Scientist: What is the target?

Colleague: A cysteine-rich CPXCG protein from Verrucomicrobiota, possibly just one domain. The site is mostly strands, with neighbouring loops.

Scientist: The target sequence is MFTTPVTCPSCFQEFEVPAPSFDEVPCDVDYDCEVCCRPLRIFFSEDDGEVIGTAYGLGESGPYG

The starting antibody Fv is VH: EVQLVESGGGLVQPGGSLRLSCAASGYTFRRHAIHWVRQAPGKGLEWIGGIQITTGTTIFSPKFKGRFTISADTSKNTAYLQMNSLRAEDTAVYYCARNYKRRGLAYWGQGTLVTVSS VL: DIQMTQSPSSLSASVGDRVTITCRASSSDSSLTVHWYQQKPGKAPKLLIYSNNNLQSGVPSRFSGSRSGTDFTLTISSLQPEDFATYYCQQAYEGMTFGQGTKVEIK

A model of the two together, with the target as the first chain:
């Protein structure tokens, strides 16, 4: 299983999340921060041949606007 | 092995500017955030802010917003702390640091000393 | 912003003593977590305890952490000569805030 690191926008702690396959990006999931338990939206995209994840708090604008 | 190496510290006059560098190696630089933490002589640790490398998004402790900026150059695996309008109270050892999973700041550089004196 | 009030500011203890250091958070949120760091003179901080009570790899089992309400505690069950250092808590819930530190000195 492949994972990618994500940084929580609230507590600034890092955790690993399961990475979707390249066929599935771009996509997003709901995910609770593993440290502070706040609900997040994680957006996955491709960057330089790798899947990366970026976390936003609920109610924040993500990369889709 | 993960390594972070700070450089660029030195003596500077009040009102001056200084750019610190944090050279990273031993991991995929763009996948992780870099944080800056400082420690004034005989004082405690103080988080300045950090940068999410993939997006270039910076975050700051409210105390440091405005005078300091954080940037990164992925072609050099290096993060930067730009400090402007320096004051005597900015005299400190400046560390860069990185999280390890959900464990807080597990990787630290050795620090670089900035001295602001007239 | 969450404030972490660390006590005591310093203490003196003998080898073999039980040492307790406390950080009090300004928030009572049940999801609030704390990491603990050890720092020796001239060195960068070293992570000891993450998420209140988990030992970082390579940290001796004499170190432990706990939470009770807004109080977060680091305990050294039997102080060793290599344990004299300054200890910091760091909240991991809303931004990052360090306690002011506790210096542990050998009597």
């Amino acid at each position: 299983m492949f994972t990618t690191p994500v940084t929580c926008p609230s507590c600034f702690q890092e955790f690993e999340v399961p990475a979707p396959s390249f066929d599935e990006v771009p996509c997003d999931v709901d995910y609770d921060c593993e440290v502070c338990c706040r609900p997040l939206r994680i957006f996955f995209s491709e960057d330089d041949g790798e899947v990366i994840g970026t976390a936003y708090g609920l109610g924040e604008s993500g990369p889709y606007g | 092995e993960v390594q972070l190496v700070e450089s660029g510290g030195g003596l500077v006059q009040p009102g001056g500017s200084l750019r610190l560098s944090c050279a990273a190696s031993g991991y995929t630089f763009r996948r992780h955030a870099i944080h800056w933490v400082r420690q004034a002589p005989g004082k405690g640790l103080e988080w300045i802010g950090g940068i999410q490398i993939t997006t270039g998004t910076t975050i700051f402790s409210p105390k440091f917003k405005g005078r300091f900026t954080i940037s990164a150059d992925t072609s050099k695996n290096t993060a930067y702390l730009q400090m402007n309008s320096l004051r005597a109270e900015d005299t400190a050892v400046y560390y860069c640091a990185r999280n390890y999973k959900r464990r807080g700041l597990a990787y630290w550089g050795q620090g670089t000393l900035v001295t602001v004196s007239s | 912003d969450i404030q972490m009030t660390q006590s005591p500011s310093s203490l003196s203890a003998s080898v073999g003593d039980r040492v307790t250091i406390t950080c009090r958070a300004s928030s009572s949120d049940s999801s609030l977590t704390v990491h603990w760091y050890q720092q020796k003179p001239g060195k960068a901080p070293k992570l000891l305890i993450y998420s209140n009570n988990n030992l970082q790899s390579g940290v001796p089992s004499r170190f432990s952490g706990s939470r009770s309400g807004t109080d977060f505690t680091l305990t050294i069950s039997s102080l060793q000569p290599e344990d004299f250092a300054t200890y910091y808590c760091q909240q991991a819930y809303e931004g990052m805030t360090f306690g002011q530190g506790t210096k542990v000195e050998i009597k």

Colleague: Numbering runs sequentially along each chain. Binder residues are marked heavy or light; the rest are the target's. Every structure and every gain, loss or tie is computed, not measured. Each trial modifies the template, the best design so far.

Scientist: Start with heavy T55D + heavy K101S. The threonine rests on T54, and the lysine grazes E14, F15 and E16. How does binding respond?

Colleague: Favourably, by prediction, so this becomes the template. Both new residues touch only lightly, but heavy T54 gains a hydrogen bond to target T54, perhaps explaining the gain.

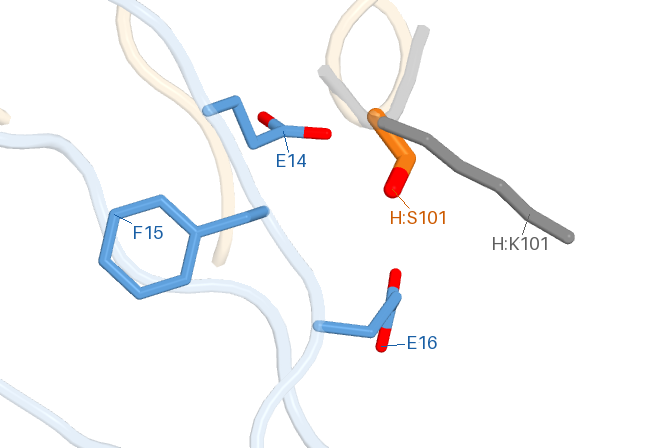
Heavy K101S beside E14, F15 and E16, with the old side chain gray, the new orange and target residues blue. These views use one predicted model apiece and draw its polar contacts as dashes; the text goes by what most predictions agree on, which may be fewer bonds.

Scientist: In heavy H32K + light A92M, the histidine contacts P5 and hydrogen-bonds to E14, while the alanine meets Q13. Tighter or looser?

Colleague: Far looser in the prediction, with no reliable pose. Longer side chains may not fit here.

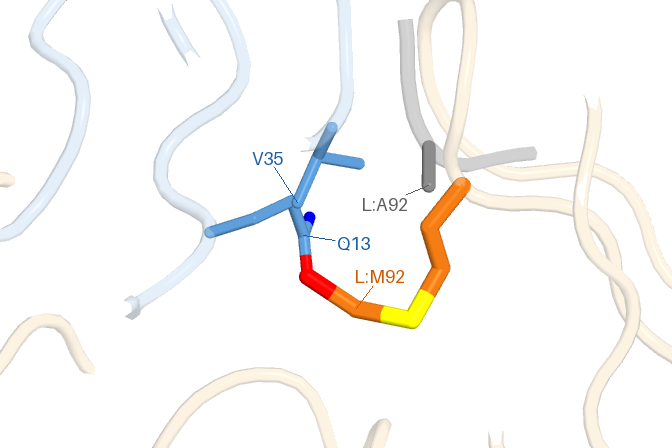
Light A92M near Q13 and V35.

Scientist: Rate heavy Q52P + heavy G104N. The glutamine brushes T7 and T54; the glycine's backbone hydrogen-bonds to Q13.

Colleague: Most likely very harmful: the modelled complex is uncertain. Adding proline or removing glycine could distort either loop.

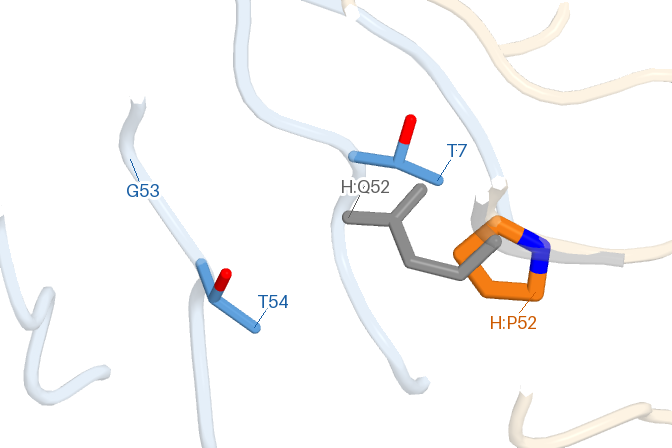
Heavy Q52P near T7, G53 and T54, with the variant overlaid on the earlier pose.

Scientist: What does heavy R102N + light H35E do? The arginine contacts V35, salt-bridges E34 and bonds backbone to backbone with E14. The histidine hydrogen-bonds to Q13.

Colleague: Predicted binding suffers greatly. Asparagine keeps the E14 bond and meets F15, but loses E34 and V35; glutamate hardly reaches Q13. Making the binder more negative plausibly suits this acidic region poorly.

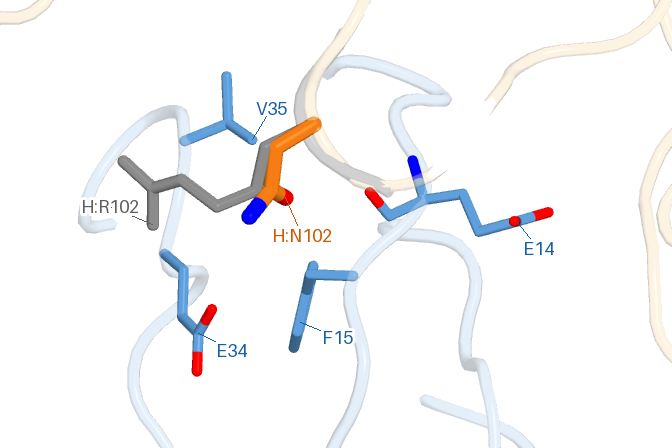
Heavy R102N beside E14, F15, E34 and V35.

Scientist: Is heavy R31K + heavy R102K tighter or looser? The first arginine touches P5 and salt-bridges E50; the second holds E14, E34 and V35.

Colleague: Predicted tighter, and it becomes the template. Both salt bridges survive, while heavy K31 adds packing on E50 and I52, and heavy K102 on F15. Lysine seems to fit better while preserving charge.

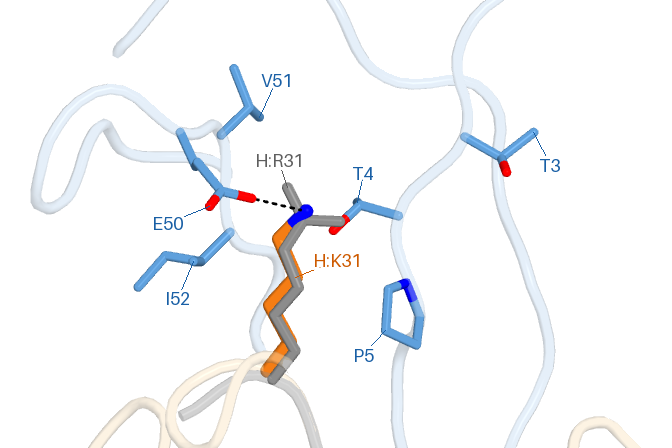
Heavy R31K near P5, E50 and I52.

Scientist: How would you rate heavy Q52E + heavy T54S? The glutamine skims T7, T54 and A55. The threonine contacts I52 and hydrogen-bonds to target T54.

Colleague: Probably very harmful, as no dependable pose is predicted. Either the added charge or the missing methyl could matter.

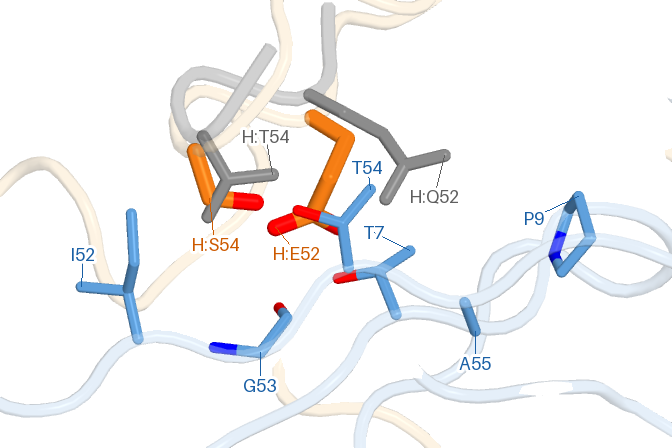
Heavy Q52E + heavy T54S near T7, I52 and T54, with the variant overlaid on the earlier pose.

Scientist: And the effect of heavy Q52E + light E94D? That repeats the glutamine substitution and shortens a glutamate that salt-bridges R38.

Colleague: Unfavourable, computationally. Heavy E52 hydrogen-bonds to T7, but the R38 bridge disappears and heavy K31 leaves I52. The losses apparently outweigh the new bond.

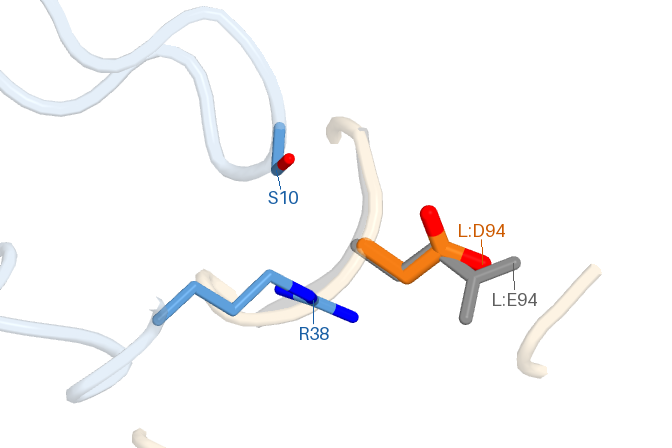
Light E94D near S10 and R38.

Scientist: Does heavy T54S + light N52T bind more tightly? The threonine holds I52 and T54; the asparagine has no steady contact.

Colleague: Predicted affinity roughly matches the template, which stays. Serine loses I52 but keeps the hydrogen bond, and light T52 makes no lasting contact. That casts suspicion on heavy Q52E in the earlier pairs.

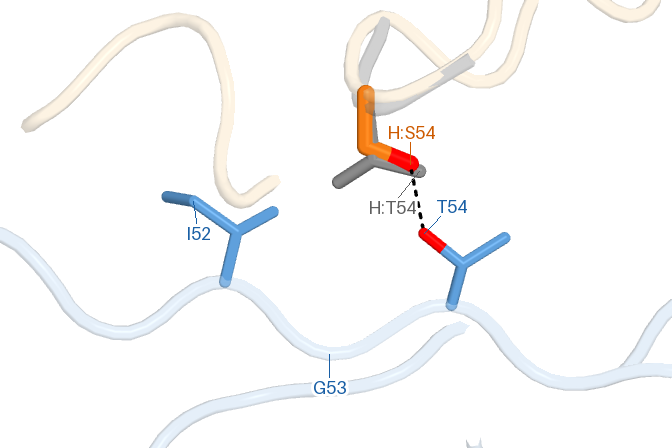
Heavy T54S beside I52, G53 and T54.

Scientist: Your rating for heavy T57R + light M96V? The threonine has no steady partner, and the methionine lies against F12.

Colleague: Most likely beneficial in the model, giving a new template. Arginine hydrogen-bonds to the A55 backbone, lies on Y56 and salt-bridges E60. Valine gives up F12, but heavy A33, heavy H35 and heavy Q52 gain contacts there. Together these probably outweigh heavy T54 losing its hold.

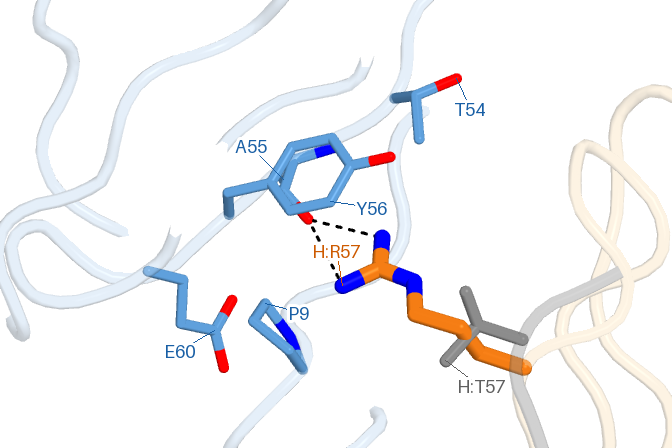
Heavy T57R near A55, Y56 and E60.

Scientist: What about light N54K + light E94D? The asparagine makes no steady contact, and the glutamate now only grazes S10, C11 and R38.

Colleague: Computed binding is essentially unaltered, so the template stays. Contacts hardly change, and this time there is no R38 bridge to lose.

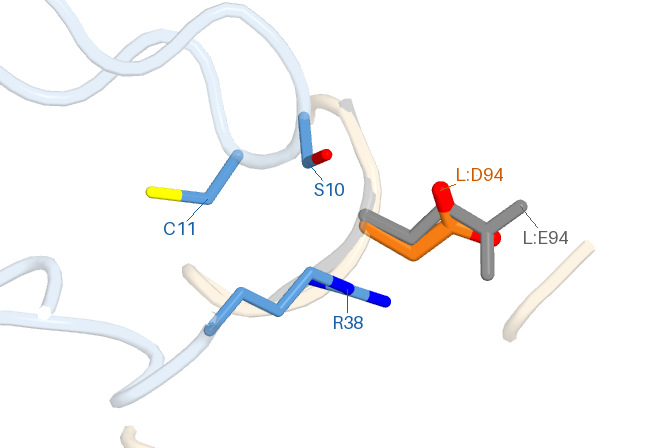
Light E94D near S10, C11 and R38.

Scientist: Tighter or looser with heavy R57I + heavy N99K? The arginine engages A55, Y56 and E60. The asparagine sits against Q13 and E14, hydrogen-bonding to the E14 backbone.

Colleague: Predicted far looser, without a trustworthy pose. Isoleucine cannot make arginine's polar contacts, and lysine may crowd the strand.

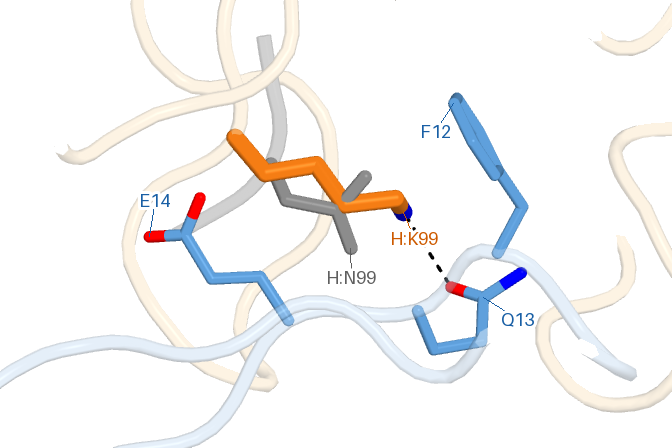
Heavy N99K beside F12, Q13 and E14.

Scientist: Rate heavy N99L + light E94Q, replacing that same asparagine and the glutamate skimming R38.

Colleague: Harmful, the prediction suggests. Glutamine remains marginal. Leucine packs similarly but cannot hydrogen-bond to E14, and heavy A33 and heavy H35 lose F12 contacts, so polarity probably matters here.

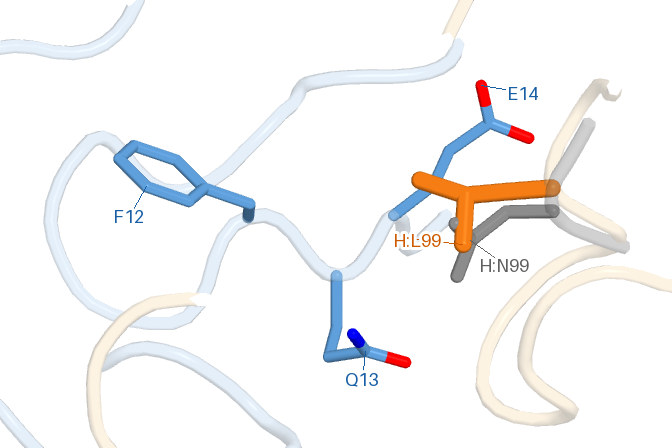
Heavy N99L beside F12, Q13 and E14.

Scientist: How does heavy I59V + heavy K102F affect binding? The isoleucine touches F12; the lysine engages E14, F15, E34 and V35.

Colleague: Little change is predicted, and the template stands. Valine keeps F12, while phenylalanine retains only the E14 backbone bond. The E34 salt bridge looks dispensable, though heavy W47 newly touching F12 may compensate.

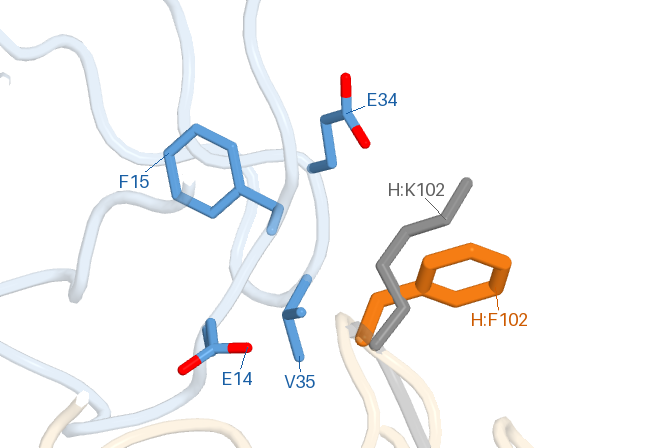
Heavy K102F near E14, F15, E34 and V35.

Scientist: Is heavy D55Y + heavy R57M tighter or looser? The aspartate rests on T54; the arginine holds A55, Y56 and E60.

Colleague: Looser, as modelled. Tyrosine reaches F43, T54 and P63, and methionine P9, but the arginine's contacts vanish and heavy Q52 leaves T7 and F12. Hydrophobic packing seems a poor replacement.

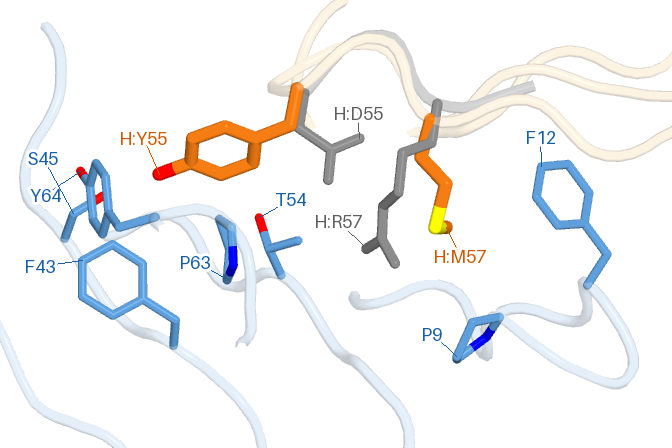
Heavy D55Y + heavy R57M near P9, F43, T54 and P63.

Scientist: How does heavy N99D + heavy G104F rate? The asparagine contacts Q13 and E14, and the glycine just brushes Q13.

Colleague: Very harmful, by prediction. Aspartate keeps the backbone bond but puts negative charge beside E14. Phenylalanine meets F12 and Q13, while heavy A33 loses T7 and F12. Repulsion and crowding are both plausible.

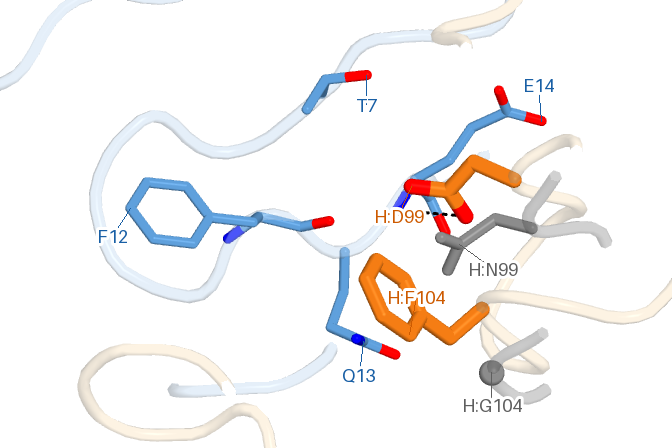
Heavy N99D + heavy G104F near T7, F12, Q13 and E14.

Scientist: What is the effect of heavy N99Q + light G95D? The asparagine bonds to E14, and the glycine pairs backbones with S10.

Colleague: Predicted binding suffers badly. Glutamine keeps its predecessor's contacts and adds a Q13 hydrogen bond, but the S10 pairing goes, as does heavy H35's bond to F12. Losing glycine is a plausible cause, though unproven.

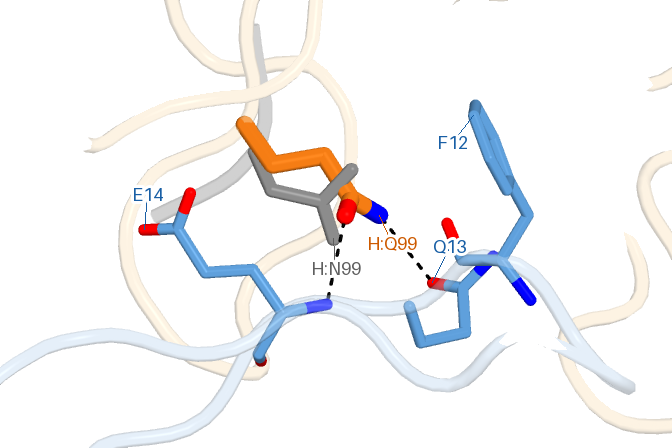
Heavy N99Q beside F12, Q13 and E14.

Scientist: Tighter or looser for heavy I51F + heavy D55G? The isoleucine grazes F12, and the aspartate contacts T54.

Colleague: Neither, in the prediction, so the template stays. Both new residues touch only faintly. Heavy Q52 gains hydrogen bonds to the T7 and A55 backbones, perhaps offsetting heavy N99's lost bond to E14.

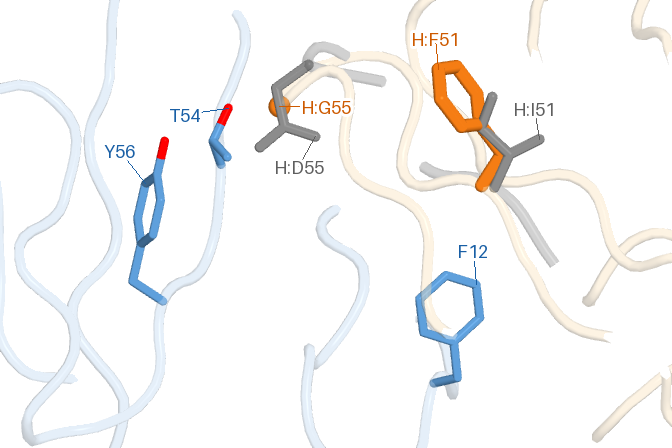
Heavy I51F + heavy D55G near F12, T54 and Y56.

Scientist: Which design is best overall?

Colleague: The one carrying heavy R31K + heavy T55D + heavy T57R + heavy K101S + heavy R102K + light M96V. It is predicted to bind far better than the start, with a confident interface: VH: EVQLVESGGGLVQPGGSLRLSCAASGYTFRKHAIHWVRQAPGKGLEWIGGIQITDGRTIFSPKFKGRFTISADTSKNTAYLQMNSLRAEDTAVYYCARNYSKRGLAYWGQGTLVTVSS VL: DIQMTQSPSSLSASVGDRVTITCRASSSDSSLTVHWYQQKPGKAPKLLIYSNNNLQSGVPSRFSGSRSGTDFTLTISSLQPEDFATYYCQQAYEGVTFGQGTKVEIK

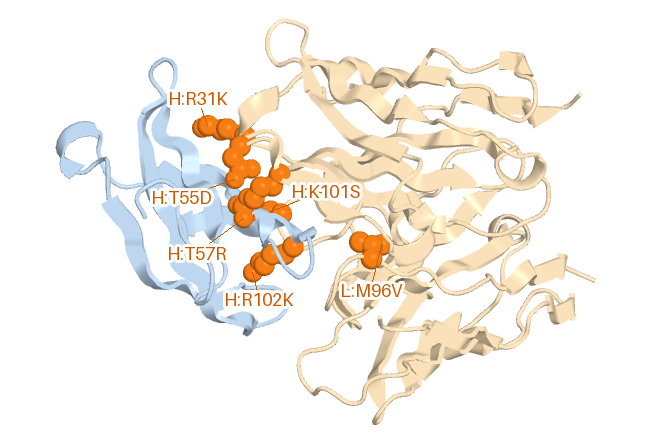
The final complex, target pale blue and binder pale orange, with substituted side chains as orange spheres.

Scientist: So what does this target want?

Colleague: The predictions favour positive side chains facing its acids: heavy R30 at D47, heavy K31 at E50 and heavy R57 at E60. Heavy K102 reaches E34, though its backbone bond to E14 may matter more.

Centrally, they favour enclosing F12 with heavy A33, heavy H35, heavy Q52 and an aliphatic residue at heavy 59. Q13 and E14 suit compact polar partners: heavy H32, heavy N99 and light H35. Light Y93 covers C36 and R38.

Keep light A92 small, and retain glycine at heavy 104 and light 95. Avoid acids at heavy 52, heavy 99 and light 35, and hydrophobic replacements for heavy R57. Because substitutions came in pairs, each single-position preference remains an inference.